Side-chain swaps in a nanobody against a KfrA domain protein

The target was a KfrA N-terminal DNA-binding domain-containing protein from Variovorax paradoxus, and the sequence used may represent a single domain of it. Its binding site was mostly helical, with a few loop residues, and mixed nonpolar side chains with charged ones. The binder was a 118-residue nanobody, numbered here sequentially along its chain and not by an antibody scheme. All structures and binding outcomes were computed, and none was measured.

Target sequence: MDGYCRERASELAKRVCSVPTLRAAQTELAEAMKAHIDFGMARGRSWVAAELTESNERFGEVLHAGCPGLDAACLEPRYRARTASIVASTAALQREEMELQVKRERTRVETQRLAAEIAAMNQSARARPAPQVR

Starting nanobody: QVQLQESGGGLVQAGGSLRLSCAGSGRLGDFDIMAWFRQAPGKEREFVSSINGPFGLPVYRDSVKGRFTIARDNAANAVYLQMNSLKPEDTAVYYCAAGDFYEFEIYWGQGTQVTVSS

Predicted structure:
């Protein structure tokens, strides 16, 4: 964030860097974007950064069309709404991961149950020597 | 305002290779993402590959994994796309893109044509 305000000269940067509440809103948005990317990358969704970049271009177009004067009072709620949208997307990925973990555990338990049934059937069939495993 | 220029496109037989280059008027390592996109006639532009920041791992569209390699050369201020085992389906205009997350901007090159004949 400090590098952004030192290195960018755009009209958007001038507005963001001069208004403390808007600077805070952008900081929160940046943290949400980073958290989204970090979570997705850690779960093998390696293209989440590219998807976020494309959606950010659309957001930027809508932002500039909706706030042509770049007033902080116009920008701030849009930054916060974008943050909320990204947080919701991260939560959806988190729920999907939880659902996969539940499915994997259910499969593991059923596999153990089936193995126990097969072992019991083999004992009931009696006299069959276990195959020698090498 | 950053300007991007692609080069290295051309006509190649199926199974062949091409190396695309992207050069910029500003530091390409300063962008949050450097990416390659492609657009075939009558189709929407689609993601091909990216590098996220100076230390990010390469990312590939599933259909090009194992065949394409993205690389950054900071000394040359360039990003490359090595394309091996090319298929007719890879025929498209290839675009270099640079993403700035804080400005909500993507800067696009003019594109370079890649044509893969069967």
């Amino acid at each position: 964030m400090d590098g952004y305000c030192r290195e960018r000269a755009s009209e958007l940067a001038k507005r963001v860097c001069s208004v403390p509440t808007l600077r805070a809103a952008q900081t929160e948005l940046a943290e949400a974007m980073k958290a989204h990317i970090d979570f997705g990358m850690a779960r093998g969704r390696s293209w989440v950064a590219a998807e976020l970049t494309e959606s950010n271009e659309r957001f930027g177009e809508v932002l500039h069309a909706g706030c042509p004067g770049l007033d902080a009072a116009c920008l701030e709620p849009r930054y916060r709404a974008r943050t909320a949208s990204i947080v919701a997307s991260t939560a959806a990925l988190q729920r999907e991961e939880m659902e996969l973990q539940v499915k994997r555990e259910r499969t593991r338990v059923e596999t153990q149950r089936l193995a126990a049934e097969i072992a019991a059937m083999n004992q009931s069939a009696r006299a069959r020597p276990a195959p020698q495993v090498r | 305002q950053v300007q991007l220029q692609e080069s290295g496109g051309g006509l190649v037989q199926a199974g062949g290779s091409l190396r695309l280059s992207c050069a910029g008027s500003g530091r390409l390592g300063d962008f949050d993402i450097m990416a390659w996109f492609r657009q075939a006639p009558g189709k929407e532009r689609e993601f091909v590959s990216s590098i996220n920041g100076p230390f990010g791992l390469p990312v590939y569209r599933d259909s090009v994994k194992g065949r394409f390699t993205i690389a950054r050369d900071n000394a040359a201020n360039a990003v490359y796309l090595q394309m091996n085992s090319l298929k007719p389906e890879d025929t498209a205009v290839y675009y270099c893109a640079a993403g700035d997350f804080y400005e909500f901007e993507i800067y696009w090159g003019q594109g370079t044509q890649v044509t893969v004949s069967s």

In the starting model, the nanobody's CDR3 reached target residues from Y4 to Y79, while CDR1, CDR2 and part of the framework lay along the target stretch from S46 to E57. Each mutant was made from the baseline, meaning the best design up to that point, and was compared with it.

Mutant 1. The swap F104->N changed a CDR3 phenylalanine that packed against target L12, L29, N56, F59, G60, L63 and Y79. The mutant was predicted to bind the target less well, and the baseline was kept. The model could not place it with confidence. The target residues around this position form a largely hydrophobic pocket, which a small polar amide would be expected to fill poorly.

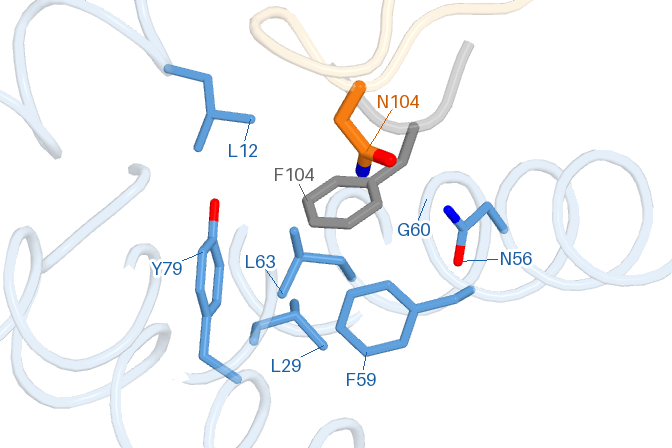
F104->N laid onto the earlier design's pose near target L12, L29, F59, L63 and Y79, with the old side chain in gray, the new one in orange and target residues in blue. The close-ups each come from a single predicted structure, whose polar contacts are dashed; the text counts only contacts that most of the models share.

Mutant 2. F104->M replaced the same ring, seated among target L29, F59, L63 and their neighbors, with a flexible nonpolar chain. The predicted verdict was reduced binding, so F104 stayed. No reliable pose emerged. Because methionine is also hydrophobic, the result suggested that the pocket favors the bulk or flat shape of a ring as well as nonpolar character.

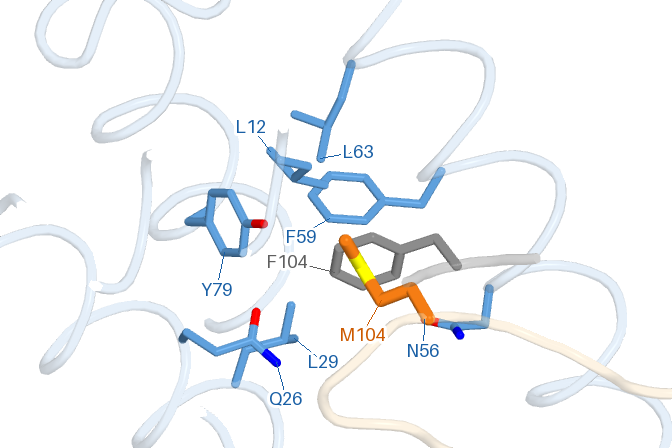
F104->M with target L12, Q26, L29, F59, L63 and Y79.

Mutant 3. I33->F and V59->L were made together. In CDR1, I33 rested on target A49, A50 and T53, and in CDR2, V59 rested on target S46 and W47. The double mutant was expected to bind less tightly than the baseline and was dropped. Its placement on the target was uncertain. Both swaps added bulk and may have crowded the helix surface, but their effects could not be separated.

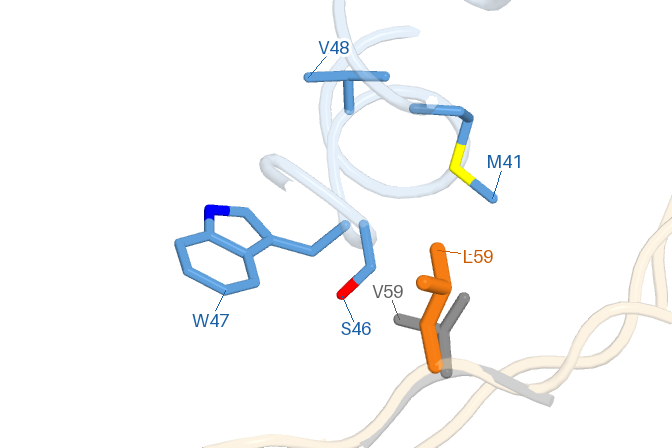
V59->L laid onto the earlier design's pose, with target M41, S46, W47 and V48.

Mutant 4. I106->P altered a CDR3 residue that lay against target T53 and E57. Set against the baseline, the mutant was predicted to bind more weakly, and it was not kept. It had no dependable binding geometry. Proline restricts the backbone and removes its amide hydrogen, which may have distorted the end of the loop carrying nanobody F104.

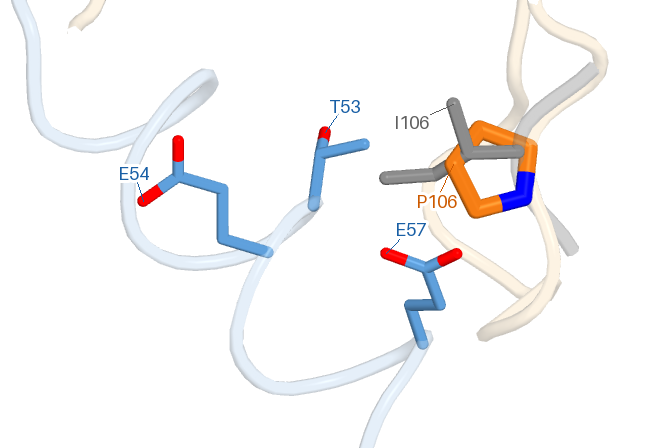
I106->P laid onto the earlier design's pose, with target T53, E54 and E57.

Mutant 5. N52->D placed a negative charge on a CDR2 residue that only grazed target A49. Computed binding was weakened relative to the baseline, which remained in place. The model did not settle on a pose, and so slight an original contact did not explain the loss. One possibility was that an added carboxylate was unwelcome near an acidic part of the target.

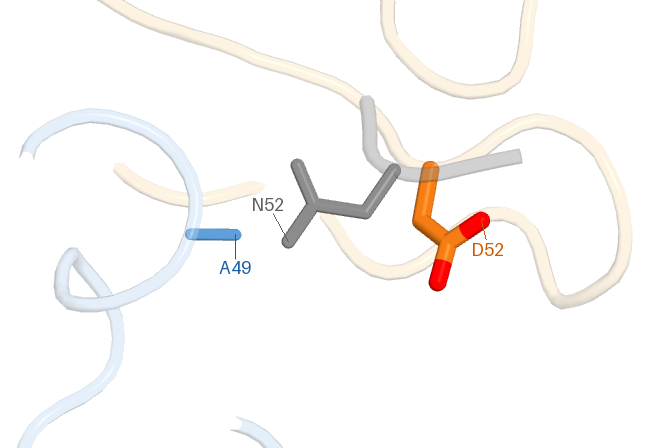
N52->D laid onto the earlier design's pose, beside target A49.

Mutant 6. E105->K reversed the charge of a CDR3 residue with no lasting target contact. This mutant was predicted to bind better, and it became the baseline. The lysine made no lasting contact either, so direct interactions did not account for the gain. The cause may have been a change in loop shape or a longer-range attraction to acidic target residues such as E57.

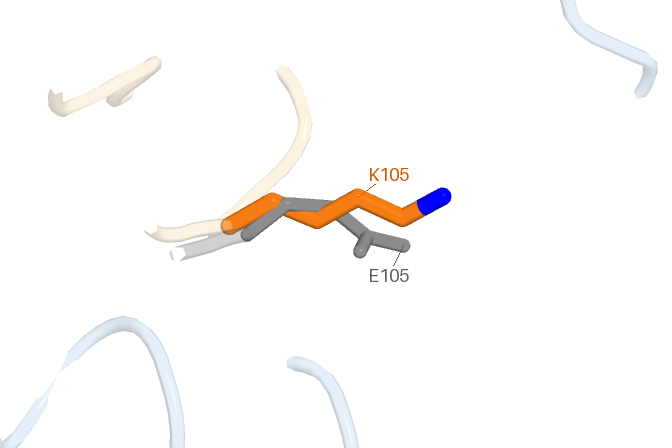
E105->K, with no target residue close enough to be drawn.

Mutant 7. F104->N was made again, now beside nanobody K105. The phenylalanine still occupied the target pocket lined by L12, L29, F59, L63 and Y79. The computed verdict was greatly reduced binding, and the swap was discarded. Again no trustworthy pose was found, which suggested that the neighboring lysine could not make up for an underfilled pocket.

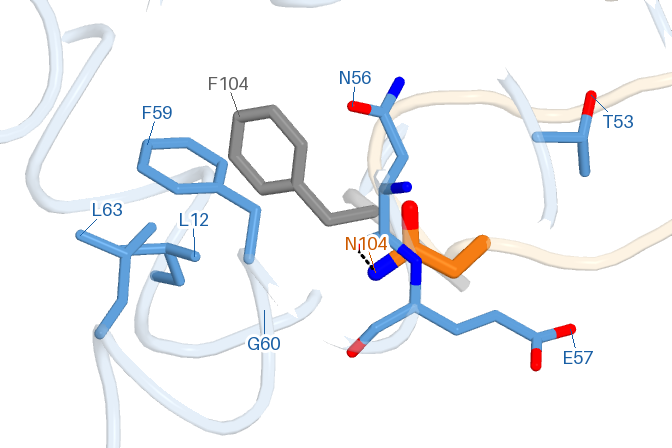
F104->N with target L12, N56, F59, G60 and L63.

Mutant 8. I33->L and I106->T were combined. In this baseline, nanobody I33 only brushed target A49 and T53, while I106 packed against target T53 and E57. The mutant was expected to bind more tightly than the baseline, and both swaps were carried forward. L33 lightly touched target I37, A49 and T53, and T106 kept the packing partners of the isoleucine. Elsewhere, nanobody D32 gained packing and a salt bridge with target K34, and framework F47 met target A49. A small shift in seating may have produced the gain, but neither swap could be credited alone.

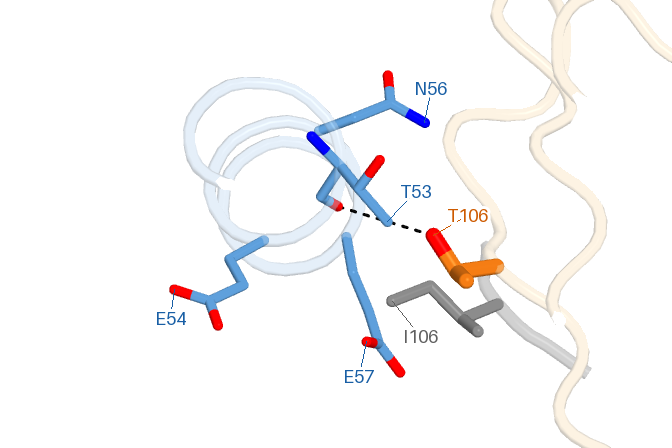
I106->T with target T53, E54, N56 and E57.

Mutant 9. P58->T changed a CDR2 proline that made no persistent contact with the target. In the comparison with the baseline, the mutant came out as the tighter predicted binder and was adopted. T58 itself only skimmed target M41, but nanobody N52 now packed on M41, L57 packed on target D38, and Y102 formed a hydrogen bond with target K34. Packing was lost between nanobody F37 and target A50, F104 and target L12, and T106 and target T53. Removing the proline may have freed CDR2 to settle against the helix bearing D38 and M41.

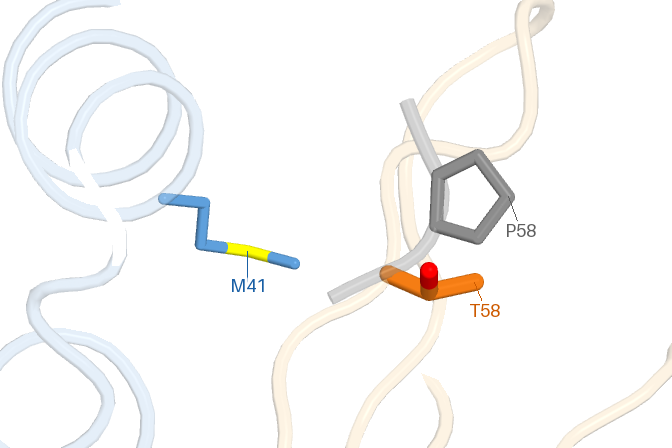
P58->T beside target M41.

Mutant 10. Y102->F removed the hydroxyl from a CDR3 tyrosine. That residue packed on target Y4, Q26 and A30, and made a hydrogen bond to target K34 and a backbone hydrogen bond to Q26. Predicted binding was sharply weakened, so the tyrosine was retained. F102 packed on target Y4, A30 and M33 but made neither hydrogen bond. Nanobody F104 regained target L12, while D32 lost its salt bridge with target K34, F37 left target T53, and N52 left target M41. The hydroxyl appeared to help hold the loop in a position on which other contacts depended.

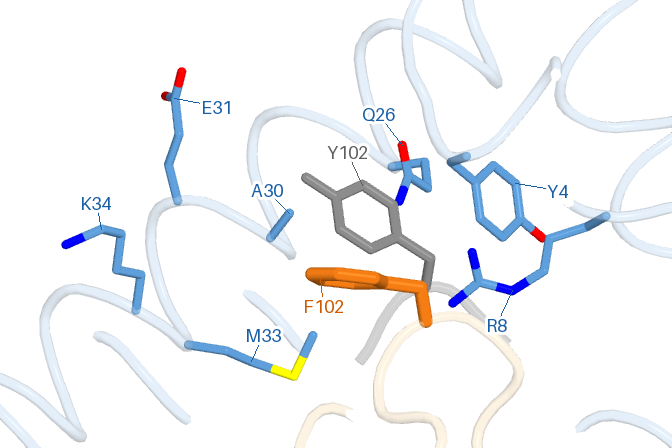
Y102->F with target Y4, Q26, A30, M33 and K34.

Mutant 11. E103->Y replaced a CDR3 glutamate that packed on target Y4, hydrogen-bonded to target Y4 and S10, and formed a salt bridge with target R8. The mutant was predicted to bind far worse and was set aside. It could not be docked with any certainty. A carboxylate can accept several hydrogen bonds while pairing with arginine, and a bulky neutral ring was unlikely to reproduce that arrangement.

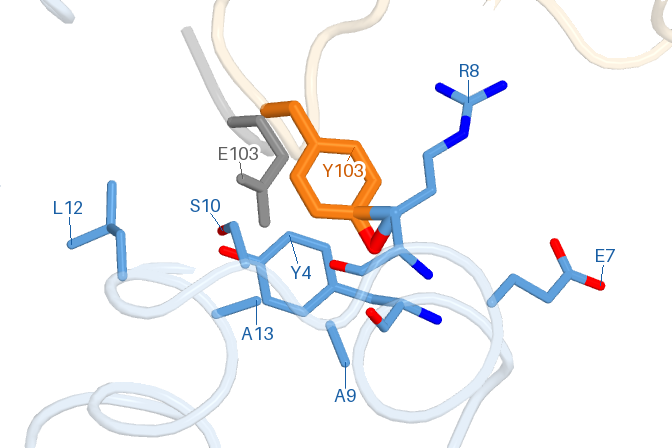
E103->Y with target Y4, E7, R8 and S10.

Mutant 12. F104->N was made in the current baseline, where the ring contacted target L29, F59, L63 and Y79. The modelled verdict was a large reduction in binding, and the baseline stood. The pose was once more unresolved. The contacts gained through CDR1 and CDR2 apparently did not lessen the dependence on this hydrophobic anchor.

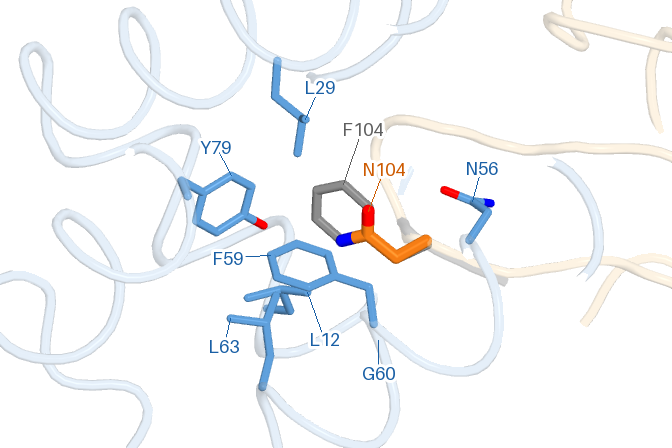
F104->N with target L12, L29, F59, L63 and Y79.

Mutant 13. D100->E and F101->L changed adjacent CDR3 residues. D100 formed a salt bridge with target R8 and a backbone hydrogen bond to target N56, and F101 packed against target M33, K34, I37 and N56. The mutant was expected to bind much less tightly than the baseline, and neither swap was kept. E100 had no stable contact, while L101 moved onto target T53 and made a backbone hydrogen bond to N56. Nanobody D32 also lost its salt bridge with target K34, and several other contacts rearranged. Although both swaps preserved chemical class, the longer acid, the smaller hydrophobe or both may have spoiled a close geometric fit.

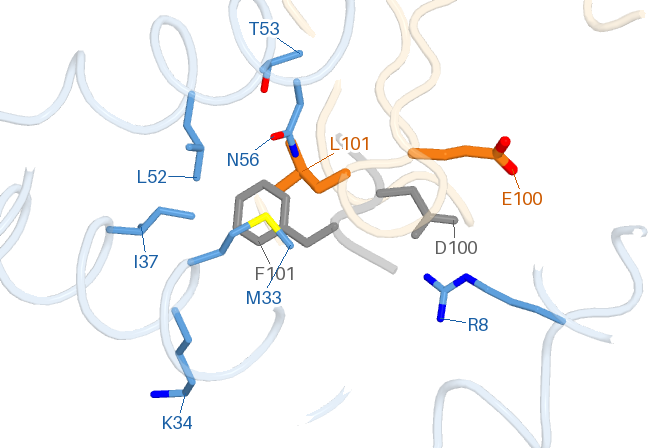
D100->E and F101->L with target R8, M33, K34, I37, T53 and N56.

Mutant 14. V59->P altered a CDR2 valine that by now lay against target M41, G44 and S46. Relative to the baseline, the mutant was the weaker predicted binder, and the valine stayed. P59 kept only the contact with M41. The packing contacts lost in mutant 9 returned, but nanobody N52 left target M41, F37 left target T53, and D100 lost its backbone hydrogen bond to target N56. A proline in this part of CDR2 may have pushed the nanobody back toward its earlier seating.

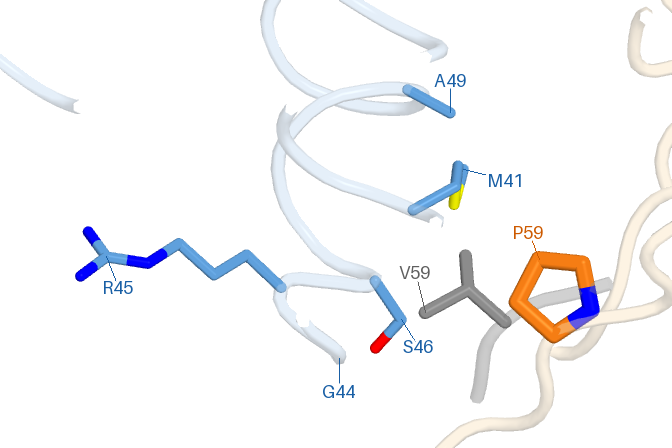
V59->P with target M41, G44, R45, S46 and A49.

Mutant 15. G99->A added a methyl group at the start of CDR3, where the glycine had no consistent target contact. Computed binding was improved, and the mutant became the baseline. A99 made only marginal contact with target N56, but nanobody L33 now packed on target M41 and T106 formed a hydrogen bond with N56. Alanine allows fewer backbone conformations than glycine, so it may have steadied the loop in its bound shape.

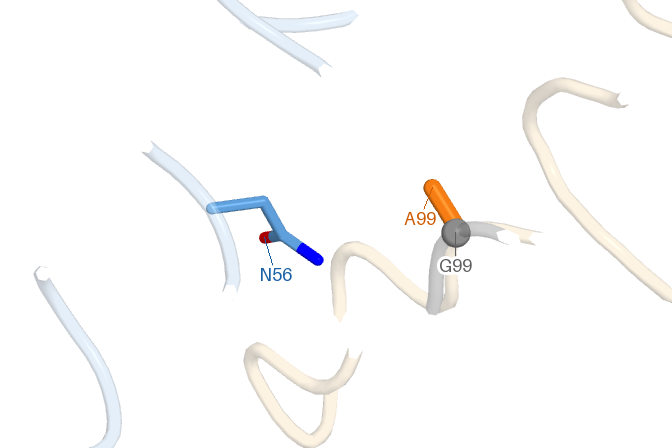
G99->A beside target N56.

Mutant 16. N52->R changed a CDR2 asparagine that in this baseline hydrogen-bonded to target D38 and packed on target M41. The mutant was predicted to bind the target better, and the swap was carried forward. R52 formed a salt bridge with D38 and packed against target K34 and M41. Arginine plausibly suited the site by pairing its charged tip with the acid while its long stem covered nonpolar surface. A preference for positive charge would also fit the predicted loss with aspartate in mutant 5.

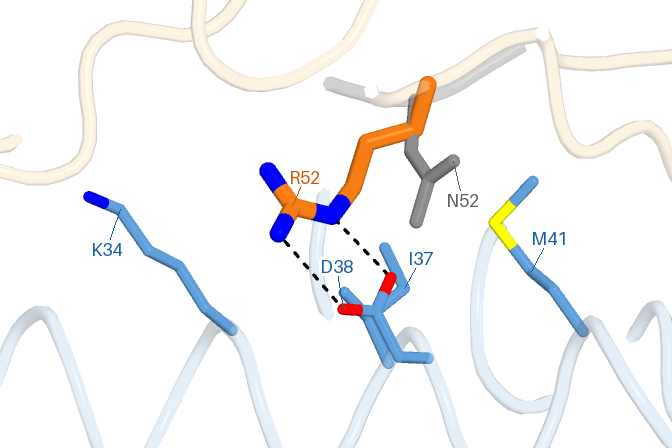
N52->R with target K34, I37, D38 and M41.

Mutant 17. L33->Y enlarged a CDR1 leucine that packed on target I37 and M41. The predicted verdict was strongly reduced binding, and the leucine was kept. Y33 held both contacts and also reached target L52. Nanobody R27 gained a salt bridge with target E7, but nanobody D30 came close to that same acid. In the framework, F37 lost target T53 and E54, and nanobody R45 lost its salt bridge with E54. The ring may have tilted the framework away from the target, a reading compatible with the result for phenylalanine in mutant 3, although that mutant carried a second swap.

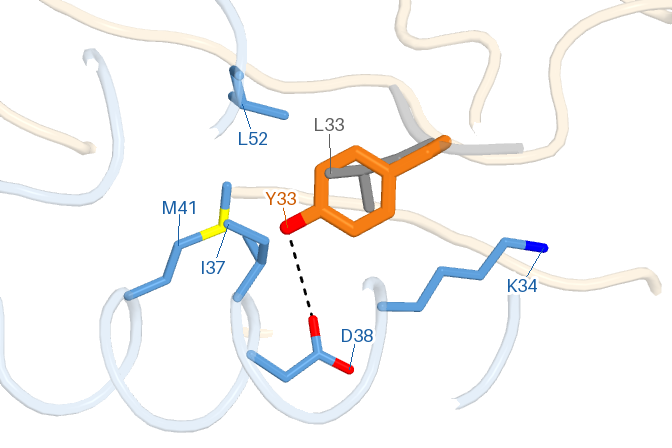
L33->Y with the old binder laid onto the new pose, near target K34, I37, D38, M41 and L52.

The best design overall was mutant 16, which carried I33->L, N52->R, P58->T, G99->A, E105->K and I106->T. It was predicted to bind far better than the starting nanobody, and its interface was modelled with confidence.

Final nanobody: QVQLQESGGGLVQAGGSLRLSCAGSGRLGDFDLMAWFRQAPGKEREFVSSIRGPFGLTVYRDSVKGRFTIARDNAANAVYLQMNSLKPEDTAVYYCAAADFYEFKTYWGQGTQVTVSS

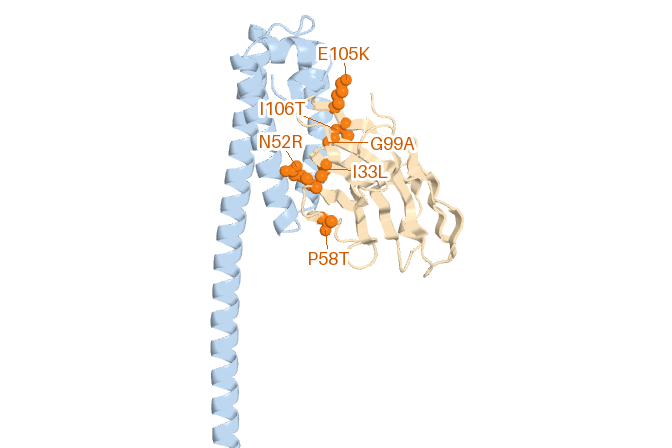
The whole final complex, with the target in pale blue, the nanobody in pale orange and the side chains that differ from the start as orange spheres.

The predictions favored an interface built on nanobody residues 100 to 104. Position 104 called for phenylalanine in the pocket of target L29, F59, L63 and Y79. Position 103 favored glutamate against target Y4, R8 and S10, and position 102 favored a tyrosine able to hydrogen-bond with target K34. D100, facing target R8, and F101, against target M33 and I37, were best left intact, although they were tested only as a pair.

Around this core, the models favored arginine at nanobody position 52 opposite target D38, a medium aliphatic side chain at 33 against target I37 and M41, and valine at 59. Nanobody D32 paired with target K34, T106 hydrogen-bonded to target N56, and framework F37, R45, F47 and W108 supported the interface along target S46 to E57. T58, A99 and K105 improved predicted binding with little side-chain contact, possibly through loop shape or charge. The predictions argued against asparagine or methionine at nanobody position 104, loss of the hydroxyl at 102 or the acid at 103, an aromatic ring at 33, aspartate at 52, and proline at 58, 59 or 106.